# Side-chain replacements in a minibinder against a DUF3848 protein

The site on this target, a DUF3848 domain-containing protein from Eubacteriales, mixes greasy helical surfaces with polar side chains, charges and a short loop. A binder has to cover the nonpolar parts without burying polar groups that have no partner.

Target sequence: MDKLTQRLNEEMNSWIGDLVTNSDLSSEKLLKQYSYEYCIKEEIINYFSENIISDNFEEFLLDKEDTLSYLYVEYMKDDTANIHNEIEGFVSNLYYRLKAISKMP

Starting binder, 88 residues: SKKKTFRIFQRILRIVAKLEKVFWNDDDEEEFEEIIDEVIDLFREVADESEDDEDAEFFRELLKDAIKNGKSPEDLFDAVVALFDYFT

A model of the two together, with the target as the first chain:
């Protein structure tokens, strides 16, 4: 089992648990507000479960406090991937952006 | 079990996301029929896995009401919200 994939799944379960127990929203509003985010996070997890990334990129991601949330927030910033819901393009764009600004070896 | 409950929550969130797309897209009859099938499958699974006969009948009655009256995404959404409330 890949450490990153396991981390992302654990973070998904924790996030869903927090939504259910800690939200002030009615069930109707909670489901409507977070259903899209769930689908994007699921697609992110599926990508990393099916694809190998460089060791440096994996180490960078594993160093985050909440890797799944970090990836989701960065996905929402990526206008091209966000519009077309293309996770592979998003991950590629993120990797090369991080490399270009020297945040990742 | 807690693992089954999280899987049910995940399926609910996925169904709601699809319903939201139907709310925004006016002519999506084929996708709506697929959502109906997913709701039917979800409620049948929950009813079949229920150890309490009263709970199983409750879920079957919710499903019947949603299908009998539910020619709209709103009716299916209300049924899914009721299922979500049962597990929370």
């Amino acid at each position: 089992m890949d450490k990153l994939t396991q981390r992302l799944n654990e973070e998904m379960n924790s996030w869903i648990g927090d939504l259910v127990t800690n939200s002030d929203l009615s069930s109707e509003k909670l489901l409507k507000q977070y259903s899209y985010e769930y689908c994007i996070k699921e697609e992110i997890i599926n990508y990393f479960s099916e694809n190998i990334i460089s060791d440096n990129f994996e180490e960078f991601l594993l160093d985050k406090e909440d890797t799944l949330s970090y990836l989701y927030v960065e996905y929402m910033k990526d206008d091209t991937a966000n519009i077309h819901n293309e996770i592979e393009g998003f991950v590629s764009n993120l990797y090369y952006r991080l490399k270009a600004i020297s945040k990742m070896p | 079990s807690k693992k089954k409950t999280f899987r049910i929550f995940q399926r609910i969130l996925r169904i709601v996301a699809k319903l939201e797309k139907v709310f925004w897209n006016d002519d999506d009859e084929e996708e709506f029929e697929e959502i109906i099938d997913e709701v039917i499958d979800l409620f049948r699974e929950v009813a079949d896995e229920s150890e309490d006969d009263e709970d199983a009948e409750f879920f079957r009655e919710l499903l019947k009401d949603a299908i009998k009256n539910g020619k709209s995404p709103e009716d299916l959404f209300d049924a899914v919200v009721a299922l979500f409330d049962y597990f929370t």

All structures and outcomes here are computed, with each verdict coming from a prediction and none from an experiment. Each mutant is made from, and compared with, the incumbent, meaning the best design so far. Replacements are always in the binder.

## F9I, Q10M and E20F

What happens when F9I, Q10M and E20F go into the binder's first helix?

Predicted binding is much weaker. In the starting design, F9 touches target I16 and V20, Q10 meets target I16 and Y38, and E20 lies against target K32. The mutant has no reliable pose, so contacts cannot explain the loss, and the starting design stays.

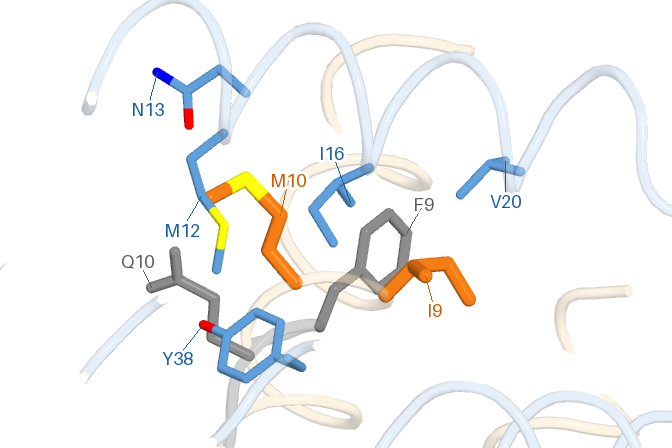
Q10M and F9I near target I16, V20 and Y38, with old side chains gray, new ones orange and target residues blue. These views use one predicted model apiece and draw its polar contacts as dashes; the text follows the consensus of the predictions, so the two can differ.

## F9V, A17Y and F84M

How do F9V and A17Y in helix 1 fare alongside F84M in helix 4?

The modelled interface improves, and this mutant becomes the incumbent. Where A17 reaches only target S35, the tyrosine also covers Y36 and C39. V9 gives up target I16, M84 gives up target V20, and binder E20 gains a hydrogen bond to target S35. The ring's wider coverage may help, though this mutant does not isolate it.

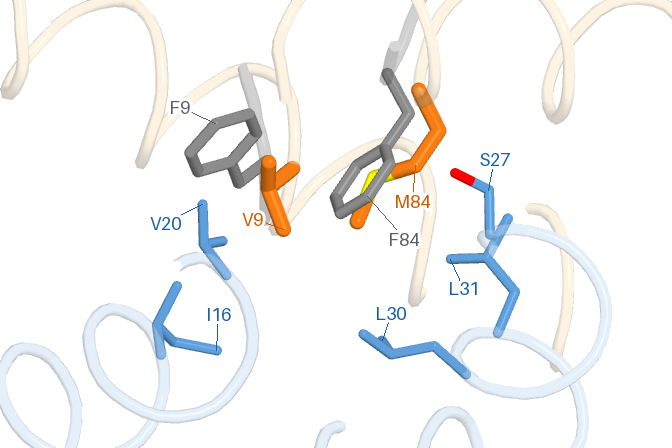
F84M and F9V beside target I16, V20, S27 and L31.

## Q10K and M84A

What comes of pairing Q10K with M84A?

Predicted affinity is about the same, so neither is kept. K10 adds a hydrogen bond to target N13, while A84 leaves target S27 and L31 for L25. Binder I12 and L13 also lose target L31, so a gain and a loss may cancel.

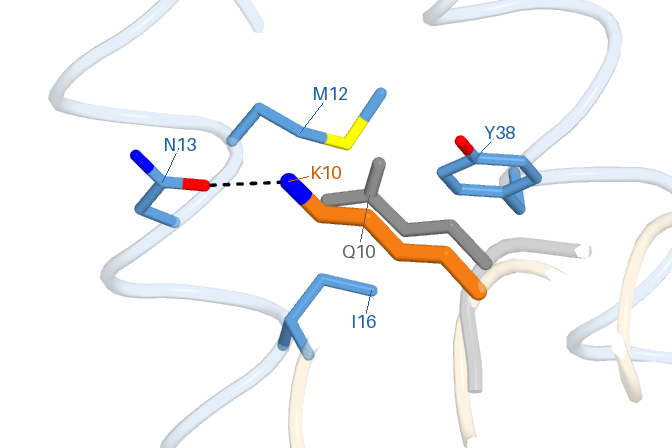
Q10K among target M12, N13, I16 and Y38.

## V9F

Does restoring the original phenylalanine with V9F matter?

The calculation is indifferent, and V9 stays. Valine touches only target V20, whereas the ring also reaches I16, L19, L30 and L31, to no evident benefit. The earlier gain therefore probably comes from A17Y, F84M or both.

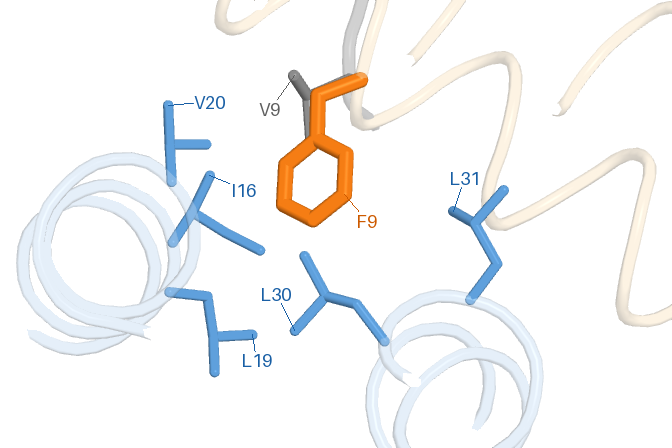
V9F facing target I16, L19, V20, L30 and L31.

## L13I

How does L13I, a swap between isomers in helix 1, turn out?

Predicted affinity decreases, and leucine is retained. Isoleucine keeps target S35 and Y38 but loses L31, and binder F6 slips off target G17. Branching closer to the backbone plausibly fits this spot less well.

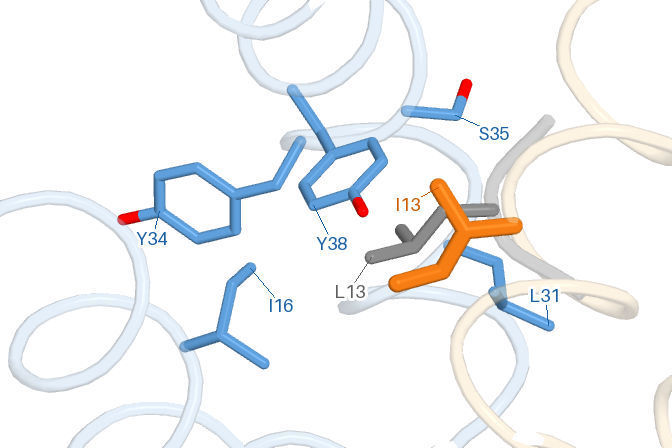
L13I with target L31, Y34, S35 and Y38.

## Q10K

What does Q10K do on its own?

It is favored by the calculation and joins the incumbent. Like glutamine, lysine rests against target I16 and Y38, but it also donates a hydrogen bond to target N13. Its long hydrocarbon stem and polar tip seem to suit this mixed surface. By comparison, M84A appears to carry a cost in the earlier pair.

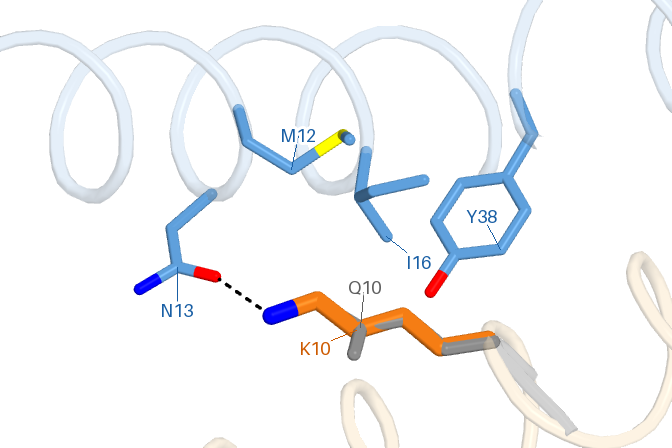
Q10K next to target N13, I16 and Y38.

## K10N

What if K10N puts a shorter polar residue there?

The modelled interface deteriorates sharply, so K10 remains. Asparagine still touches target Y38 but loses I16 and the hydrogen bond to N13. Binder F6 also loses target I16, and binder R14 loses target C39. Since glutamine and lysine both reach I16, length appears to matter as well as polarity.

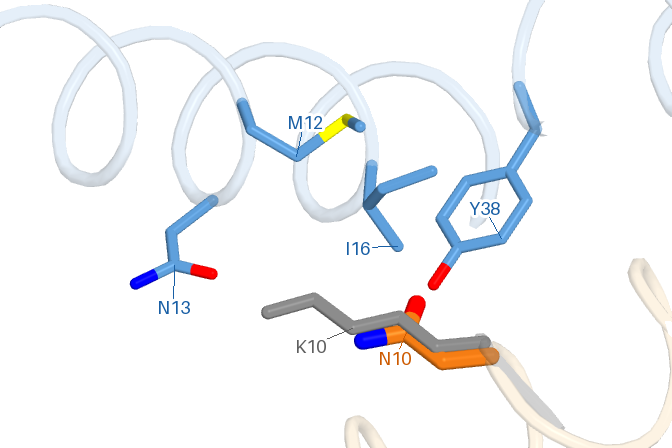
K10N near target N13, I16 and Y38.

## Y17E, F77Q and D85N

What follows from Y17E in helix 1 with F77Q and D85N in helix 4?

The set is expected to reduce affinity greatly and is discarded. In the incumbent, Y17 covers target S35, Y36 and C39, F77 lies on target E28 and K32, and D85 hydrogen-bonds to target S27. Removing the aromatic rings may cost packing, but the mutant cannot be placed with enough confidence to tell.

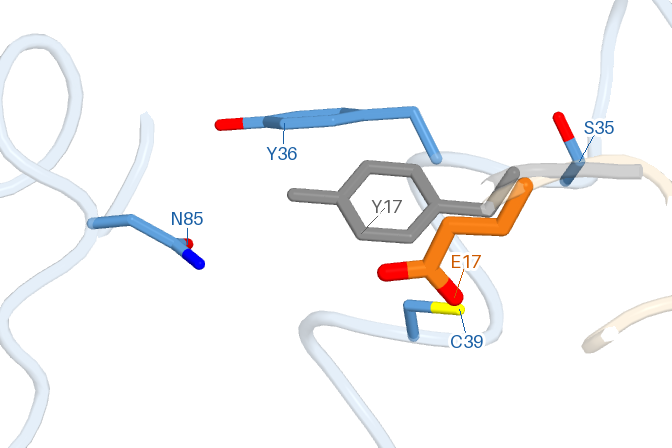
Y17E, laid onto the earlier design's pose, near target S35, Y36 and C39.

## F6I and T88R

How does the design respond to F6I in helix 1 and T88R at its C-terminus?

Predicted binding is stronger, and both replacements are carried forward. I6 keeps the phenylalanine's contacts with target N13, I16 and G17. Whereas T88 leans on target V20, R88 hydrogen-bonds to target S27 and to the backbone of S23 and L25. Binder T5 also gains target V20, and V9 gains target I16. Arginine's reach and hydrogen-bond donors suit exposed loop carbonyls, although its share of the gain is not isolated.

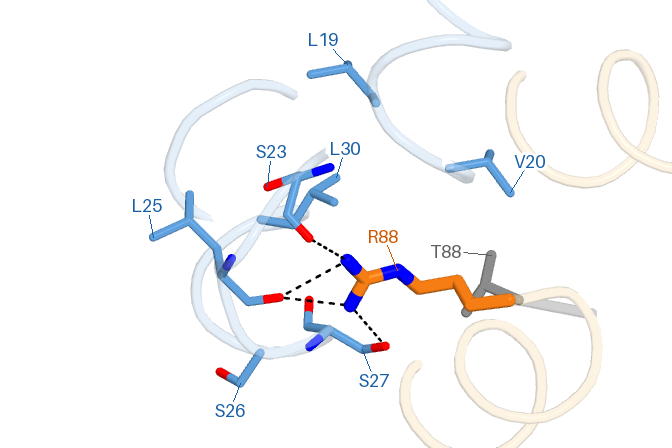
T88R beside target V20, S23, L25 and S27.

## I6M, M84Q and R88S

Where do I6M, M84Q and R88S lead?

The calculation disfavors them, and the incumbent stands. M6 keeps the same partners, but S88 loses the arginine's hydrogen bonds and only grazes the target loop. Q84 moves from target S27, L30 and L31 to L25, while binder I12 and L13 lose target L31. Either the lost bonds or the thinner nonpolar packing could be responsible.

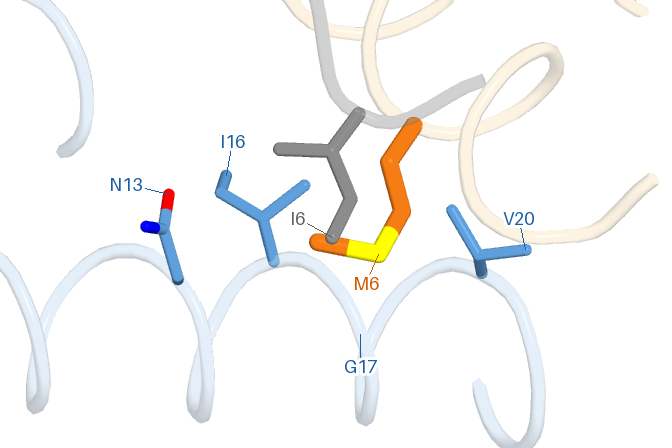
I6M against target N13, I16, G17 and V20.

## E20D, D85N and R88W

What is the effect of E20D, D85N and R88W together?

Predicted affinity decreases, so none is adopted. The shorter D20 loses the hydrogen bond to target S35, and W88 rests on target V20 in place of bonding to the loop. N85 preserves the bond to target S27, which points toward the other replacements without clearing D85N.

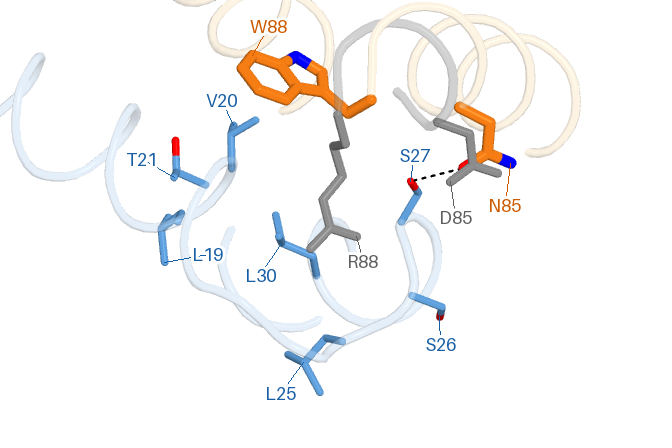
R88W and D85N near target V20, L25 and S27.

## V16A and V81A

What changes when V16A and V81A trim valines in helices 1 and 4?

Predicted binding holds roughly level, and the valines stay. A16 keeps target L31 but loses S35, and A81 largely withdraws from target E28. Binder F77 picks up target L31 as M84 loses it, so repacking may absorb the change.

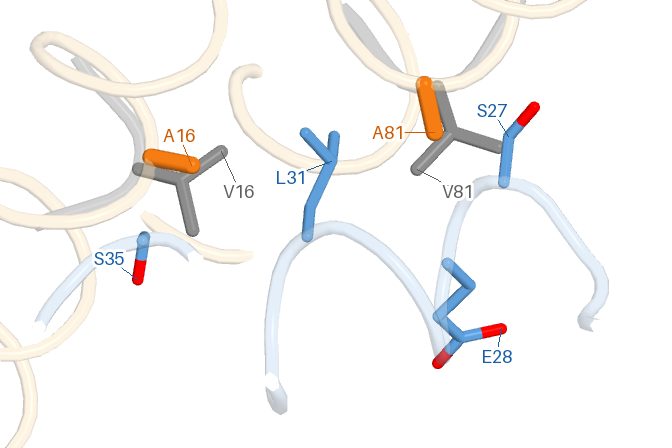
V16A and V81A with target S27, E28, L31 and S35.

## V9A and L13Y

How does a smaller residue from V9A combine with a larger one from L13Y?

The pair is strongly disfavored by the calculation and is dropped. A9 scarcely reaches target I16 and V20, and binder T5 loses target V20. Y13 keeps the leucine's partners and adds target I16 and L30, with a hydrogen bond to the L30 backbone. The cost may lie in uncovering V20 or in fitting a hydroxyl among greasy residues.

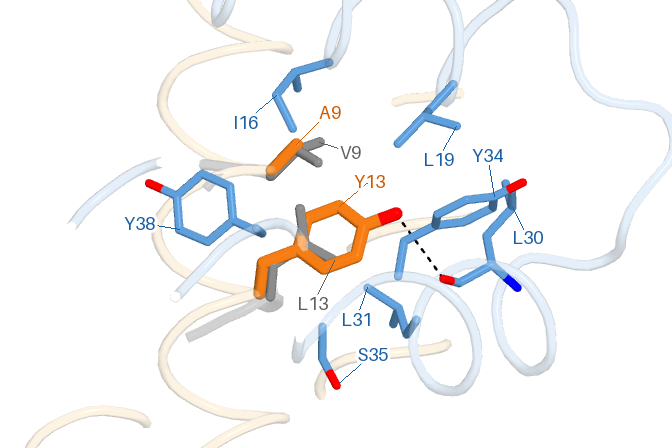
L13Y and V9A among target I16, L30, L31 and Y38.

## L13F and V16S

And what about L13F with V16S?

The modelled interface is about as good as before, leaving the incumbent in place. F13 adds target I16 and L30, while S16 and binder E20 both lose target S35. A ring thus seems tolerable at position 13, suggesting that the previous loss involves the tyrosine hydroxyl, V9A or both.

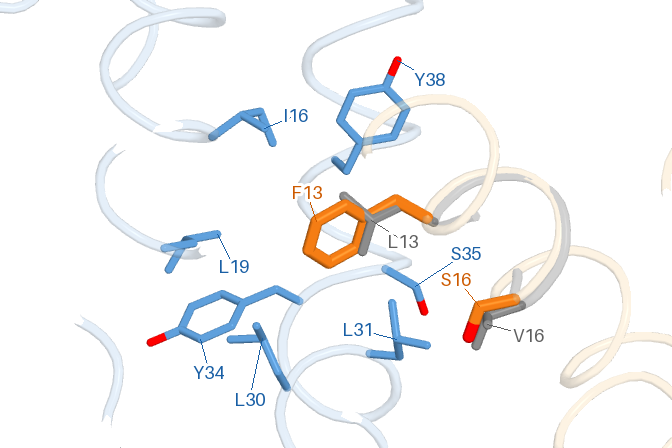
L13F and V16S beside target I16, L30, L31 and S35.

## K10L, I12L and Y17E

What results from K10L, I12L and Y17E, all in helix 1?

Predicted affinity decreases steeply, and the incumbent is unchanged. The replaced residues meet target N13, I16 and Y38 (K10), L31 (I12), and S35, Y36 and C39 (Y17). No trustworthy pose emerges to show new contacts. Both mutants containing Y17E fare this way, which makes it a suspect, but leucine also cannot form the lysine's hydrogen bond.

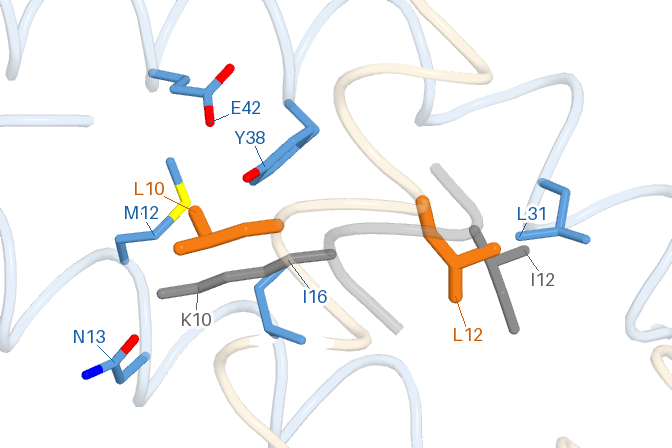
K10L and I12L, laid onto the earlier design's pose, near target N13, I16, L31 and Y38.

## M84A

What does M84A do by itself in this incumbent?

Predicted affinity is essentially unchanged, and M84 is retained. Methionine sits against target S27, L30 and L31, whereas alanine only brushes S27 and L31. Binder R88 trades its backbone bond at target S23 for bonds at L19 and V20. That adjustment may explain why alanine seems less costly here than beside T88.

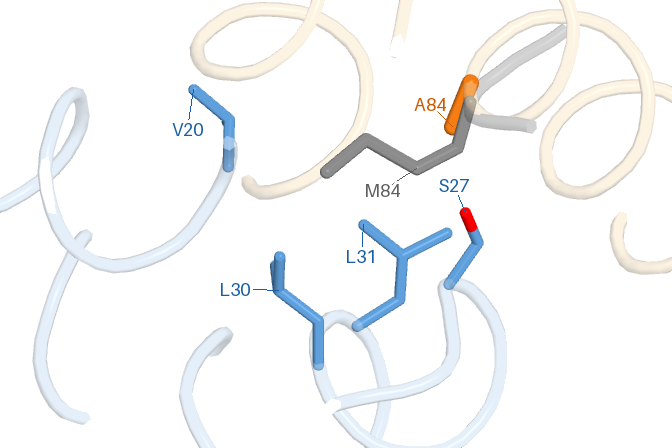
M84A facing target V20, S27, L30 and L31.

## What does this target want from a binder?

The best design overall is the one formed by adding F6I and T88R. It carries F6I, F9V, Q10K, A17Y, F84M and T88R, and its predicted binding is much stronger than that of the starting design.

Final sequence: SKKKTIRIVKRILRIVYKLEKVFWNDDDEEEFEEIIDEVIDLFREVADESEDDEDAEFFRELLKDAIKNGKSPEDLFDAVVALMDYFR

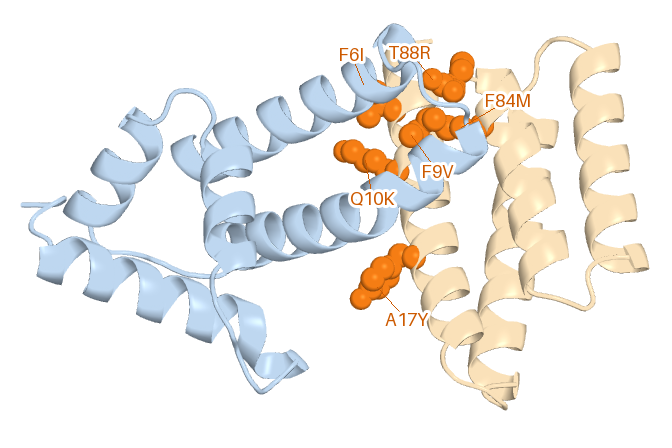
The whole final complex, with the target pale blue, the binder pale orange and side chains that differ from the start as orange spheres.

The predictions favor a largely nonpolar face on helix 1, covering target I16, V20, L31 and Y38. The clearest preferences are for lysine at binder position 10, long enough to pack and to bond with target N13, and for leucine over isoleucine at 13. Valine and phenylalanine serve equally at 9.

On evidence from combined replacements, the predictions also favor tyrosine at 17, over target Y36 and C39, and arginine at 88, against the target's loop backbone. Binder R14, E20 and D85 supply polar links to target E42, S35 and S27, respectively, though none is tested alone. Positions 16, 81 and 84 tolerate alanine in the final design.

The calculation argues against asparagine at 10, isoleucine at 13, and V9A together with L13Y. It likewise disfavors the tested combinations that put glutamate at 17 or remove the arginine at 88. Additional contacts alone are no guarantee of stronger predicted binding.